A nanobody's long loop on an HSF-type DNA-binding domain

The surface in question is a shallow patch where strand residues meet a helix end and several loops. It offers a small nonpolar floor containing cysteines and a leucine, a tryptophan whose backbone is open to pairing, a pair of neighboring acids on one side, and an arginine on the other. It belongs to an HSF-type DNA-binding domain-containing protein from Neognathae, and the binder is a nanobody that covers it almost entirely with its third loop, CDR3. Every structure and every verdict on binding here was computed; none was measured in an experiment.

Target: MREVPALPRGPAAPAAPSPVPGFLAKLWALLEDPDSDDVICWSRNGENFCILDEQRFAKELLPKYFKHNNISSFIRQLNMYGFRKVIALENGIITAEKSSVIEFQHPFFKQGKAHLLENIKRKV

Starting nanobody: QVQLVESGGGSVQAGGSLRLSCAASGTISSIKEVGWFRQAPGKEREGVAALDTGDGSTYYADSVKGRFTVSLDNAKNTVYLQMNSLKPEDTALYYCAAGLYLYGIPLKPSYYDYWGQGTQVTVSA

Structure prediction before any mutation:
């Protein structure tokens, strides 16, 4: 049996009923699916999420969860909900060796904190 | 542009100890985590131990917890795996690996960007 250090990967505890936009619910489900972990996953501290392989994400996961294969449309939806792209810089220069990895952050989108999702509002 | 070289493997009787070394070179400032993995013949590669190079946090597979210790010597750019109370089931080819980002699951092989060639550990009954 292969053992991994204990990280809670369980779903967030069920929250009280609240209206969560379909986009956010699908994104949450995608990040909580361990079969997606090679392509999209939480950061170690659970504060951000990362797309590790943009081509696989667009070809394999977007159609399954969002019924399209257009990563630009997906990113536009992230922006509409107030997610911010995280950029690693060193002395004003991008230092990421894997430039295909993209990372997003939202104050109310955190691993293990599904109850915060209701605070995420779509921009008008 | 990270190179990793393992050493310290060998043969030992059950109950014995070995210390593996993983010497890193190249753009080592980019390394956020070093992990030890192992693969026995006919089995999948599995995670053993990991170390966050920033804050020193460590993670261990349940099968080695309490017996193995991972540590870092920054002056030598070397990560060690101290293996005590070795068992025949610890027999495997041991690899070190370096990750450039701290993804959510430590010890998941797909999260590591650079790999050494491995060093053999054989534990006889």
């Amino acid at each position: 049996m292969r053992e991994v250090p204990a990280l809670p990967r369980g779903p967030a505890a069920p929250a009280a009923p609240s209206p969560v936009p379909g986009f956010l619910a699908k994104l949450w489900a995608l990040l909580e699916d361990p079969d997606s972990d090679d392509v999209i996953c939480w950061s170690r501290n659970g504060e951000n999420f990362c797309i590790l392989d943009e081509q696989r994400f667009a070809k394999e996961l977007l159609p399954k969860y969002f019924k399209h294969n257009n990563i630009s449309s997906f990113i536009r939806q992230l922006n509409m909900y107030g997610f911010r792209k995280v950029i690693a810089l060193e002395n004003g220069i991008i230092t990421a060796e894997k430039s295909s990895v993209i990372e997003f952050q939202h104050p109310f989108f955190k691993q293990g904190k599904a109850h915060l999702l209701e605070n995420i509002k779509r921009k008008v | 542009q990270v190179q990793l070289v393992e050493s310290g493997g060998g043969s030992v009787q059950a109950g014995g100890s070995l210390r593996l070394s993983c010497a890193a070179s190249g753009t080592i400032s980019s390394i956020k985590e070093v992990g030890w993995f192992r693969q026995a013949p006919g089995k999948e590669r599995e995670g053993v131990a990991a170390l966050d190079t920033g804050d020193g946090s460590t993670y261990y597979a349940d099968s080695v917890k309490g017996r193995f210790t991972v540590s870092l010597d920054n002056a030598k750019n070397t990560v060690y795996l101290q293996m005590n109370s070795l068992k025949p089931e610890d027999t495997a080819l041991y690899y070190c690996a370096a990750g450039l980002y701290l993804y959510g699951i430590p010890l998941k092989p797909s999260y590591y960007d650079y790999w050494g060639q491995g060093t053999q550990v054989t534990v006889s009954a």

Residues are numbered sequentially along each chain, not by an antibody scheme. In the starting model, Tyr103 of the binder lay over target residues Cys41, Cys50 and Leu52, while its backbone hydrogen-bonded to target Arg44. Binder Leu102 and Gly104 paired backbone to backbone with target Arg44 and Trp42. Binder Tyr101 reached target Glu103, Tyr111 and Lys108 met the acids Asp37 and Asp38, and Glu33, from CDR1, formed a salt bridge with target Arg44.

The first round combined E33G, L102V and Y111H. Predicted binding was greatly reduced, and the starting design remained the best design so far. Glu33 had paired its charge with target Arg44, Leu102 had rested on the same arginine, and the Tyr111 side chain had hydrogen-bonded to the backbone of target Asp37 while touching Cys41 and Leu52. The variant could not be placed reliably on the target. Glycine has no charge to offer Arg44, which may have contributed, but the three changes cannot be separated.

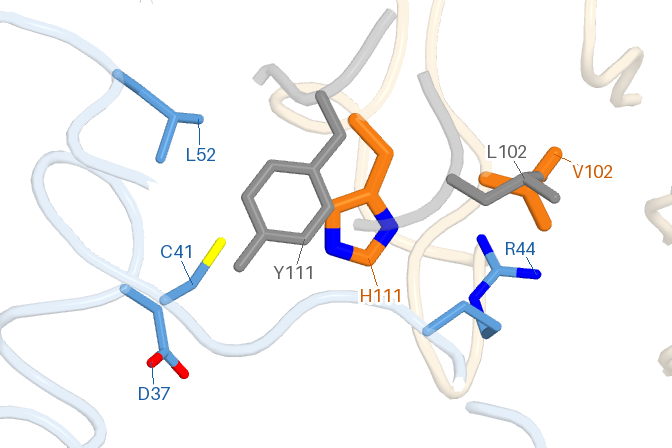
Y111H and L102V in CDR3, with target residues Asp37, Cys41, Arg44 and Leu52; the old side chains are gray, the new ones orange and the target's residues blue. In every panel, a dashed line is a polar contact in that particular model; the description keeps to bonds found in a majority of the models.

In the next round, Y101T was paired with I105L. The pair was computed to be strongly unfavorable, so the starting design was kept. Tyr101 had hydrogen-bonded to target Glu103 and covered Ser43 and Cys50; Ile105 had leaned on target Asp37. Neither contact could be traced in the variant, whose position was uncertain. Threonine is much smaller than tyrosine and has no ring, so lost coverage at position 101 is a plausible cause, though I105L may have played a part.

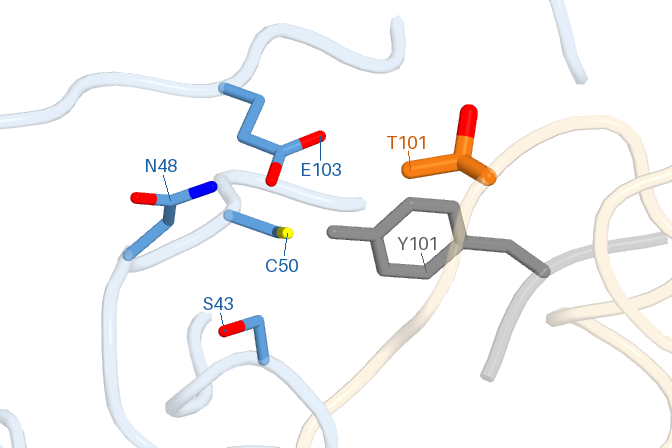
Y101T beside target residues Ser43, Asn48, Cys50 and Glu103.

L100M and Y111T came together in the third round, and they were predicted to weaken binding severely. The starting design stood. Leu100 had touched target Glu97, and Tyr111 had contributed its hydrogen bond to Asp37 and its contacts with Cys41 and Leu52. The model gave no dependable placement for the new pair. Threonine is probably too small to replace the tyrosine's contacts, but this round alone could not say which mutation mattered more.

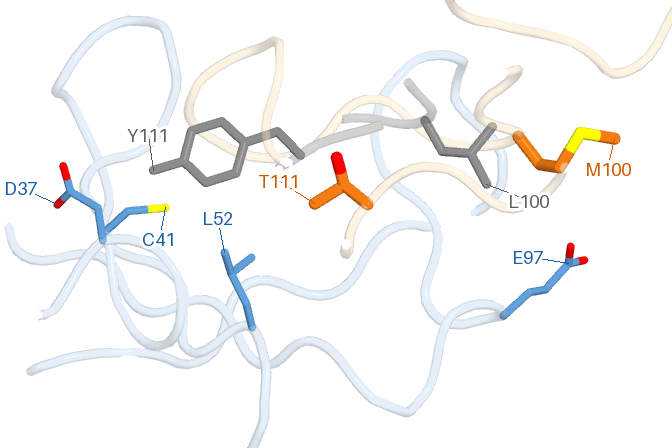
Y111T and L100M, with target residues Asp37, Cys41, Leu52 and Glu97.

Y103M and I105M followed. The outcome was again a large predicted loss of affinity, and the starting design was carried forward. Tyr103 had been the central aromatic residue, over target Cys41, Cys50 and Leu52; Ile105 had sat against Asp37. Methionine is nonpolar but flexible and not aromatic, and may hold such a floor less firmly. With the binder's pose unresolved, that remains an inference about the pair.

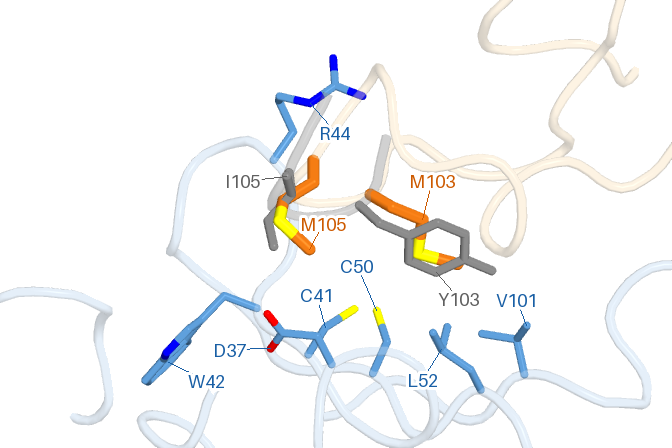
Y103M and I105M near target residues Asp37, Cys41, Trp42, Arg44, Cys50, Leu52 and Val101.

The fifth round joined Y59H, in CDR2, to Y101F and G104R in CDR3. Together they were expected to reduce affinity by a wide margin, leaving the starting design in place. Tyr59 had only brushed target Arg44, whereas Tyr101 had hydrogen-bonded to Glu103 and Gly104 had paired its backbone with Trp42. None of this survived in a trustworthy model. Phenylalanine keeps the ring of tyrosine but lacks its hydroxyl, so it cannot make the side-chain bond to Glu103; the large, charged arginine at 104 is an equally possible culprit.

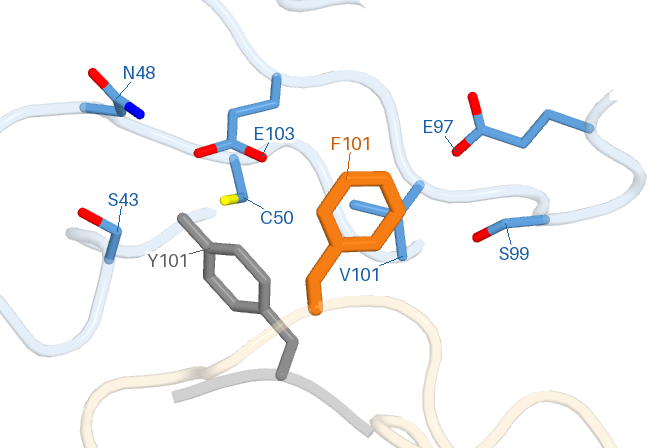
Y101F with target residues Ser43, Asn48, Cys50, Glu97, Ser99, Val101 and Glu103.

Round six tested I105G with Y111H. Predicted binding was improved, and this double mutant became the best design so far. His111 kept what Tyr111 had done: a side-chain hydrogen bond to the backbone of target Asp37 and contacts with Cys41 and Leu52. Gly105 gave up the isoleucine's contact with Asp37 and merely grazed Arg44, and binder Asp113 lost its salt bridge with target Lys98. On contacts alone the gain is unexplained. It shows that histidine at 111 can be accommodated, at least beside Gly105.

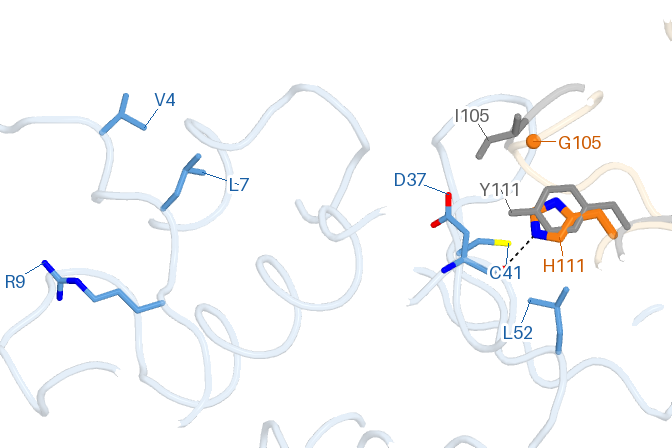
Y111H and I105G, with target residues Val4, Leu7, Arg9, Asp37, Cys41 and Leu52.

Y103F was then made alone on that design. It was computed to be favorable and was kept, giving a new best design so far. Phe103 still covered target Cys41, Cys50 and Leu52, added Val101, and retained the backbone hydrogen bond to Arg44. The salt bridge between binder Asp113 and target Lys98 also returned. Phenylalanine is less polar than tyrosine, which may suit this greasy floor.

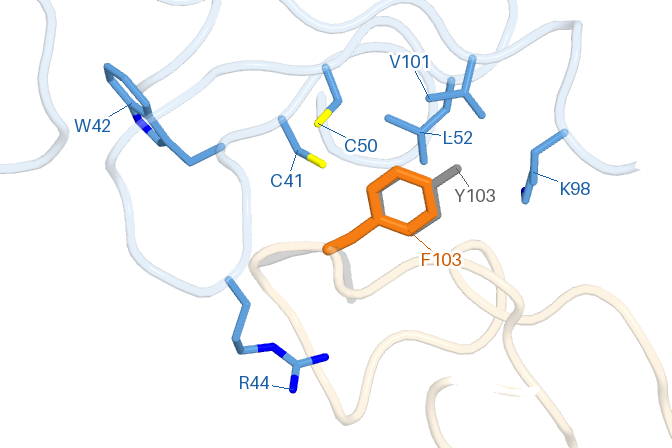
Y103F over target residues Cys41, Trp42, Arg44, Cys50, Leu52, Lys98 and Val101.

E33D, another single mutation, left predicted binding essentially unchanged, and the Phe103 design was retained. Asp33 made the same salt bridge with target Arg44 as Glu33 had. The two side chains carry the same charge and differ by one carbon in length, which probably explains the small effect.

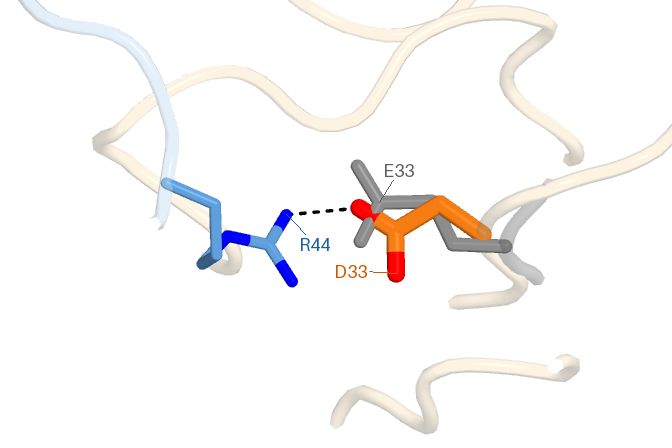
E33D facing target residue Arg44.

L102D, F103Y and G104A were introduced together in the ninth round. Predicted binding fell sharply, and the Phe103 design was not replaced. Before the change, Leu102 had paired with and rested on target Arg44, Phe103 had covered the nonpolar floor, and Gly104 had paired with Trp42. Afterwards the loop had no reliable position. An aspartate near Arg44 might seem attractive by charge, so the contacts do not explain the failure, nor do they assign it to one residue.

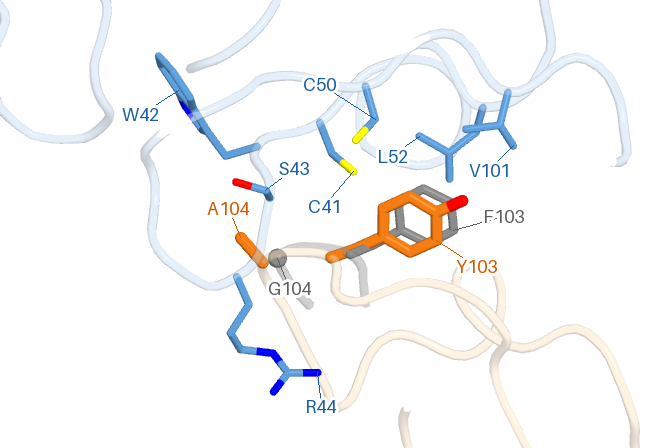
F103Y and G104A with target residues Cys41, Trp42, Ser43, Arg44, Cys50, Leu52 and Val101.

Y101R, S110T and H111L made up the following round. The combination was predicted to weaken binding heavily, and the Phe103 design stayed. In that design Tyr101 rested on target Lys98, Ser110 hydrogen-bonded to Asp38, and His111 bonded to the backbone of Asp37 and touched Leu52. All three interactions became untraceable. Arginine near Lys98 sets positive charge against positive charge, a possible contributor among three.

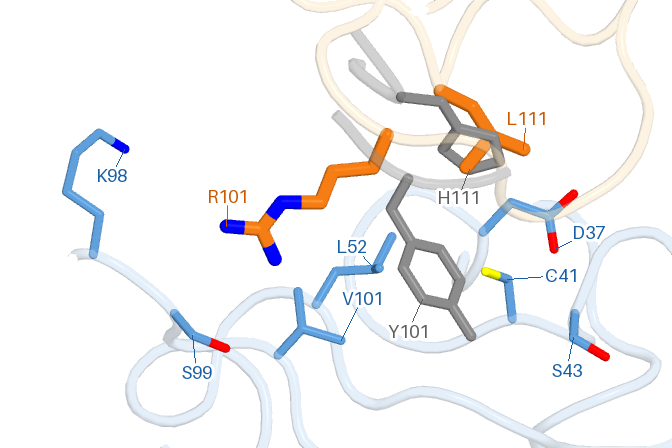
Y101R and H111L, with target residues Asp37, Cys41, Ser43, Leu52, Lys98, Ser99 and Val101.

G104I was tried by itself. Predicted binding was unchanged, so the Phe103 design was still the one carried forward. Ile104 preserved the backbone pairing with target Trp42 and added side-chain contact with it. Elsewhere, binder Tyr59 gained a hydrogen bond to Arg44 and Lys108 a salt bridge with Asp38, but Asp113 lost its bridge to Lys98. These gains and losses may roughly cancel.

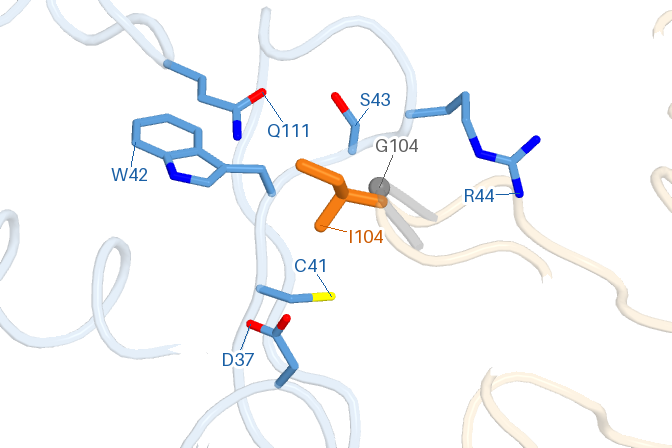
G104I near target residues Asp37, Cys41, Trp42, Ser43, Arg44 and Gln111.

Y59F, L100F and F103V formed the twelfth round, and the trio was expected to reduce affinity greatly. The Phe103 design was kept. This time the interface remained visible. Phe59 still just grazed target Arg44, and Phe100 shifted from Lys98 to Glu97. Val103 held Cys41, Cys50, Leu52 and the backbone bond to Arg44 but lost Val101, while His111 lost Leu52. Valine is smaller than phenylalanine and may fill the floor less well, yet these modest losses do not fully account for so large a drop.

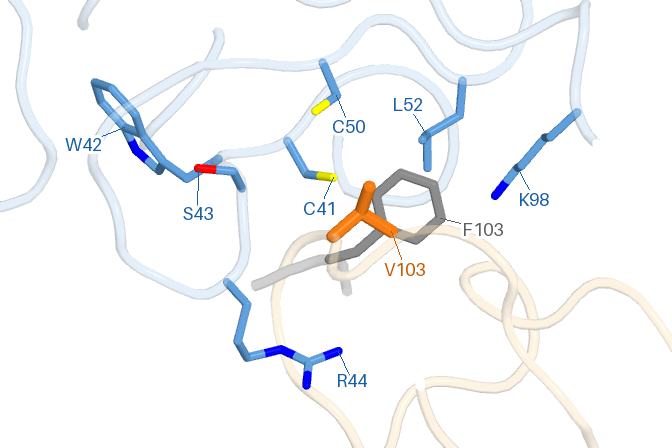
F103V over target residues Cys41, Trp42, Ser43, Arg44, Cys50, Leu52 and Lys98.

L102W stood alone in its round. It was computed to be highly unfavorable, and the best design so far did not change. Leu102 had paired its backbone with target Arg44 and laid its side chain on the same residue; with Trp102, no believable arrangement emerged. Because nothing else was altered, the effect belongs to this substitution. Tryptophan's much greater bulk is the likeliest reason.

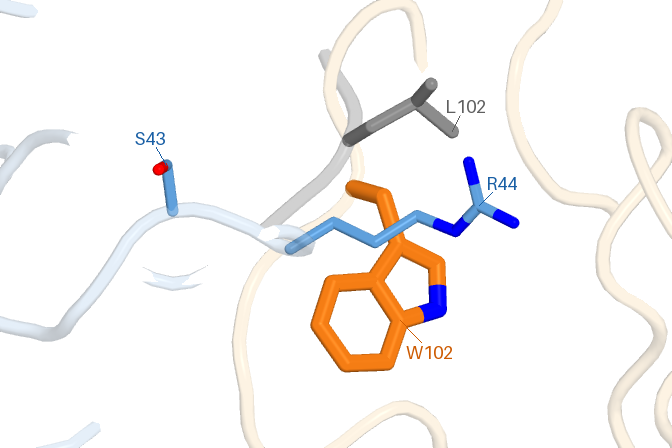
L102W beside target residues Ser43 and Arg44.

F103Y, G104I and K108R were next combined. The set was predicted to strengthen binding and became the best design so far. Tyr103 kept Cys41, Cys50, Leu52 and the backbone bond to Arg44, though not Val101. Ile104 touched target Cys41 and Trp42 while keeping its backbone pairing. Lys108 had bridged Asp37 alone; Arg108 bridged both Asp37 and Asp38 and hydrogen-bonded to the backbone of Pro34. Arginine's broader charged group may serve two acids better, but K108R was never tested on its own.

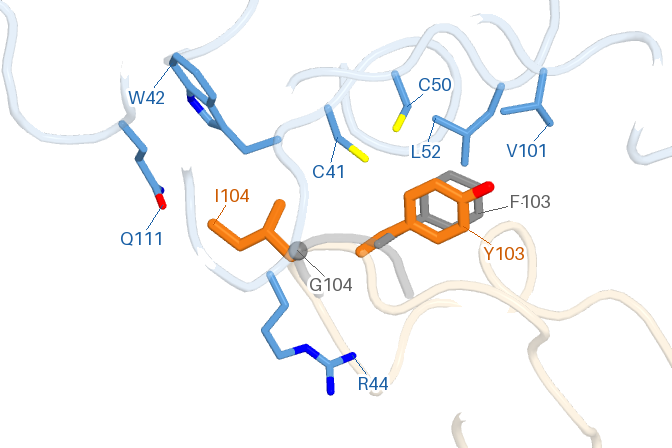
F103Y and G104I, with target residues Cys41, Trp42, Arg44, Cys50, Leu52, Val101 and Gln111.

L100M was then made alone on this new design. Predicted binding was about the same, and the Tyr103, Ile104, Arg108 design was retained. Leu100 had touched target Ile93 and Lys98, while Met100 held no lasting contact. That contact therefore seems to contribute little in this setting.

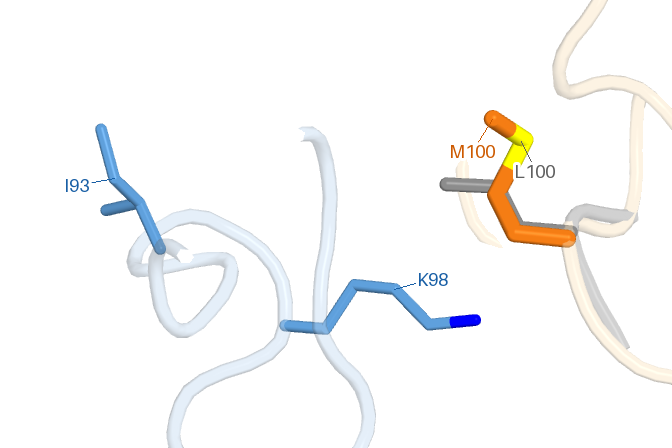
L100M near target residues Ile93 and Lys98.

The overall best was thus the design from the F103Y, G104I and K108R round. It differs from the starting nanobody by G104I, I105G, K108R and Y111H, and its predicted binding is far better than the start's.

Final nanobody: QVQLVESGGGSVQAGGSLRLSCAASGTISSIKEVGWFRQAPGKEREGVAALDTGDGSTYYADSVKGRFTVSLDNAKNTVYLQMNSLKPEDTALYYCAAGLYLYIGPLRPSHYDYWGQGTQVTVSA

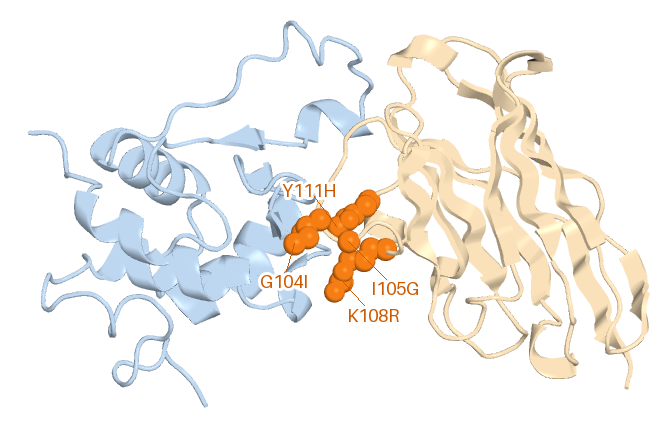
The whole final complex, with the target in pale blue, the binder in pale orange and the side chains that differ from the start as orange spheres.

What the predictions favor is a CDR3 that lays an aromatic residue on the nonpolar floor and pairs its backbone with the strand beside it. At 103, either tyrosine or phenylalanine served, depending on the surrounding residues; methionine and valine appeared only in combinations that fared badly. Position 102 favors leucine: tryptophan alone was strongly unfavorable, and valine and aspartate featured in losing sets. At 104, isoleucine was neutral alone and part of a favorable trio, while arginine and alanine occurred only in unfavorable groups.

Around the floor, polar and charged partners matter. An acid at 33 suits target Arg44, and aspartate serves about as well as glutamate. A basic residue at 108 suits Asp37 and Asp38, with arginine favored provisionally. Tyrosine at 101 is the safest choice, since threonine, phenylalanine and arginine all came in losing combinations. At 111, tyrosine or histidine can bond to the backbone of Asp37; threonine and leucine are doubtful. Glycine at 105 belonged to a favorable pair, whereas leucine and methionine there did not. Position 100 tolerates methionine in the final setting. The main things to avoid are excess bulk at 102 and, more tentatively, losing the aromatic ring at 103 or placing positive charge at 101.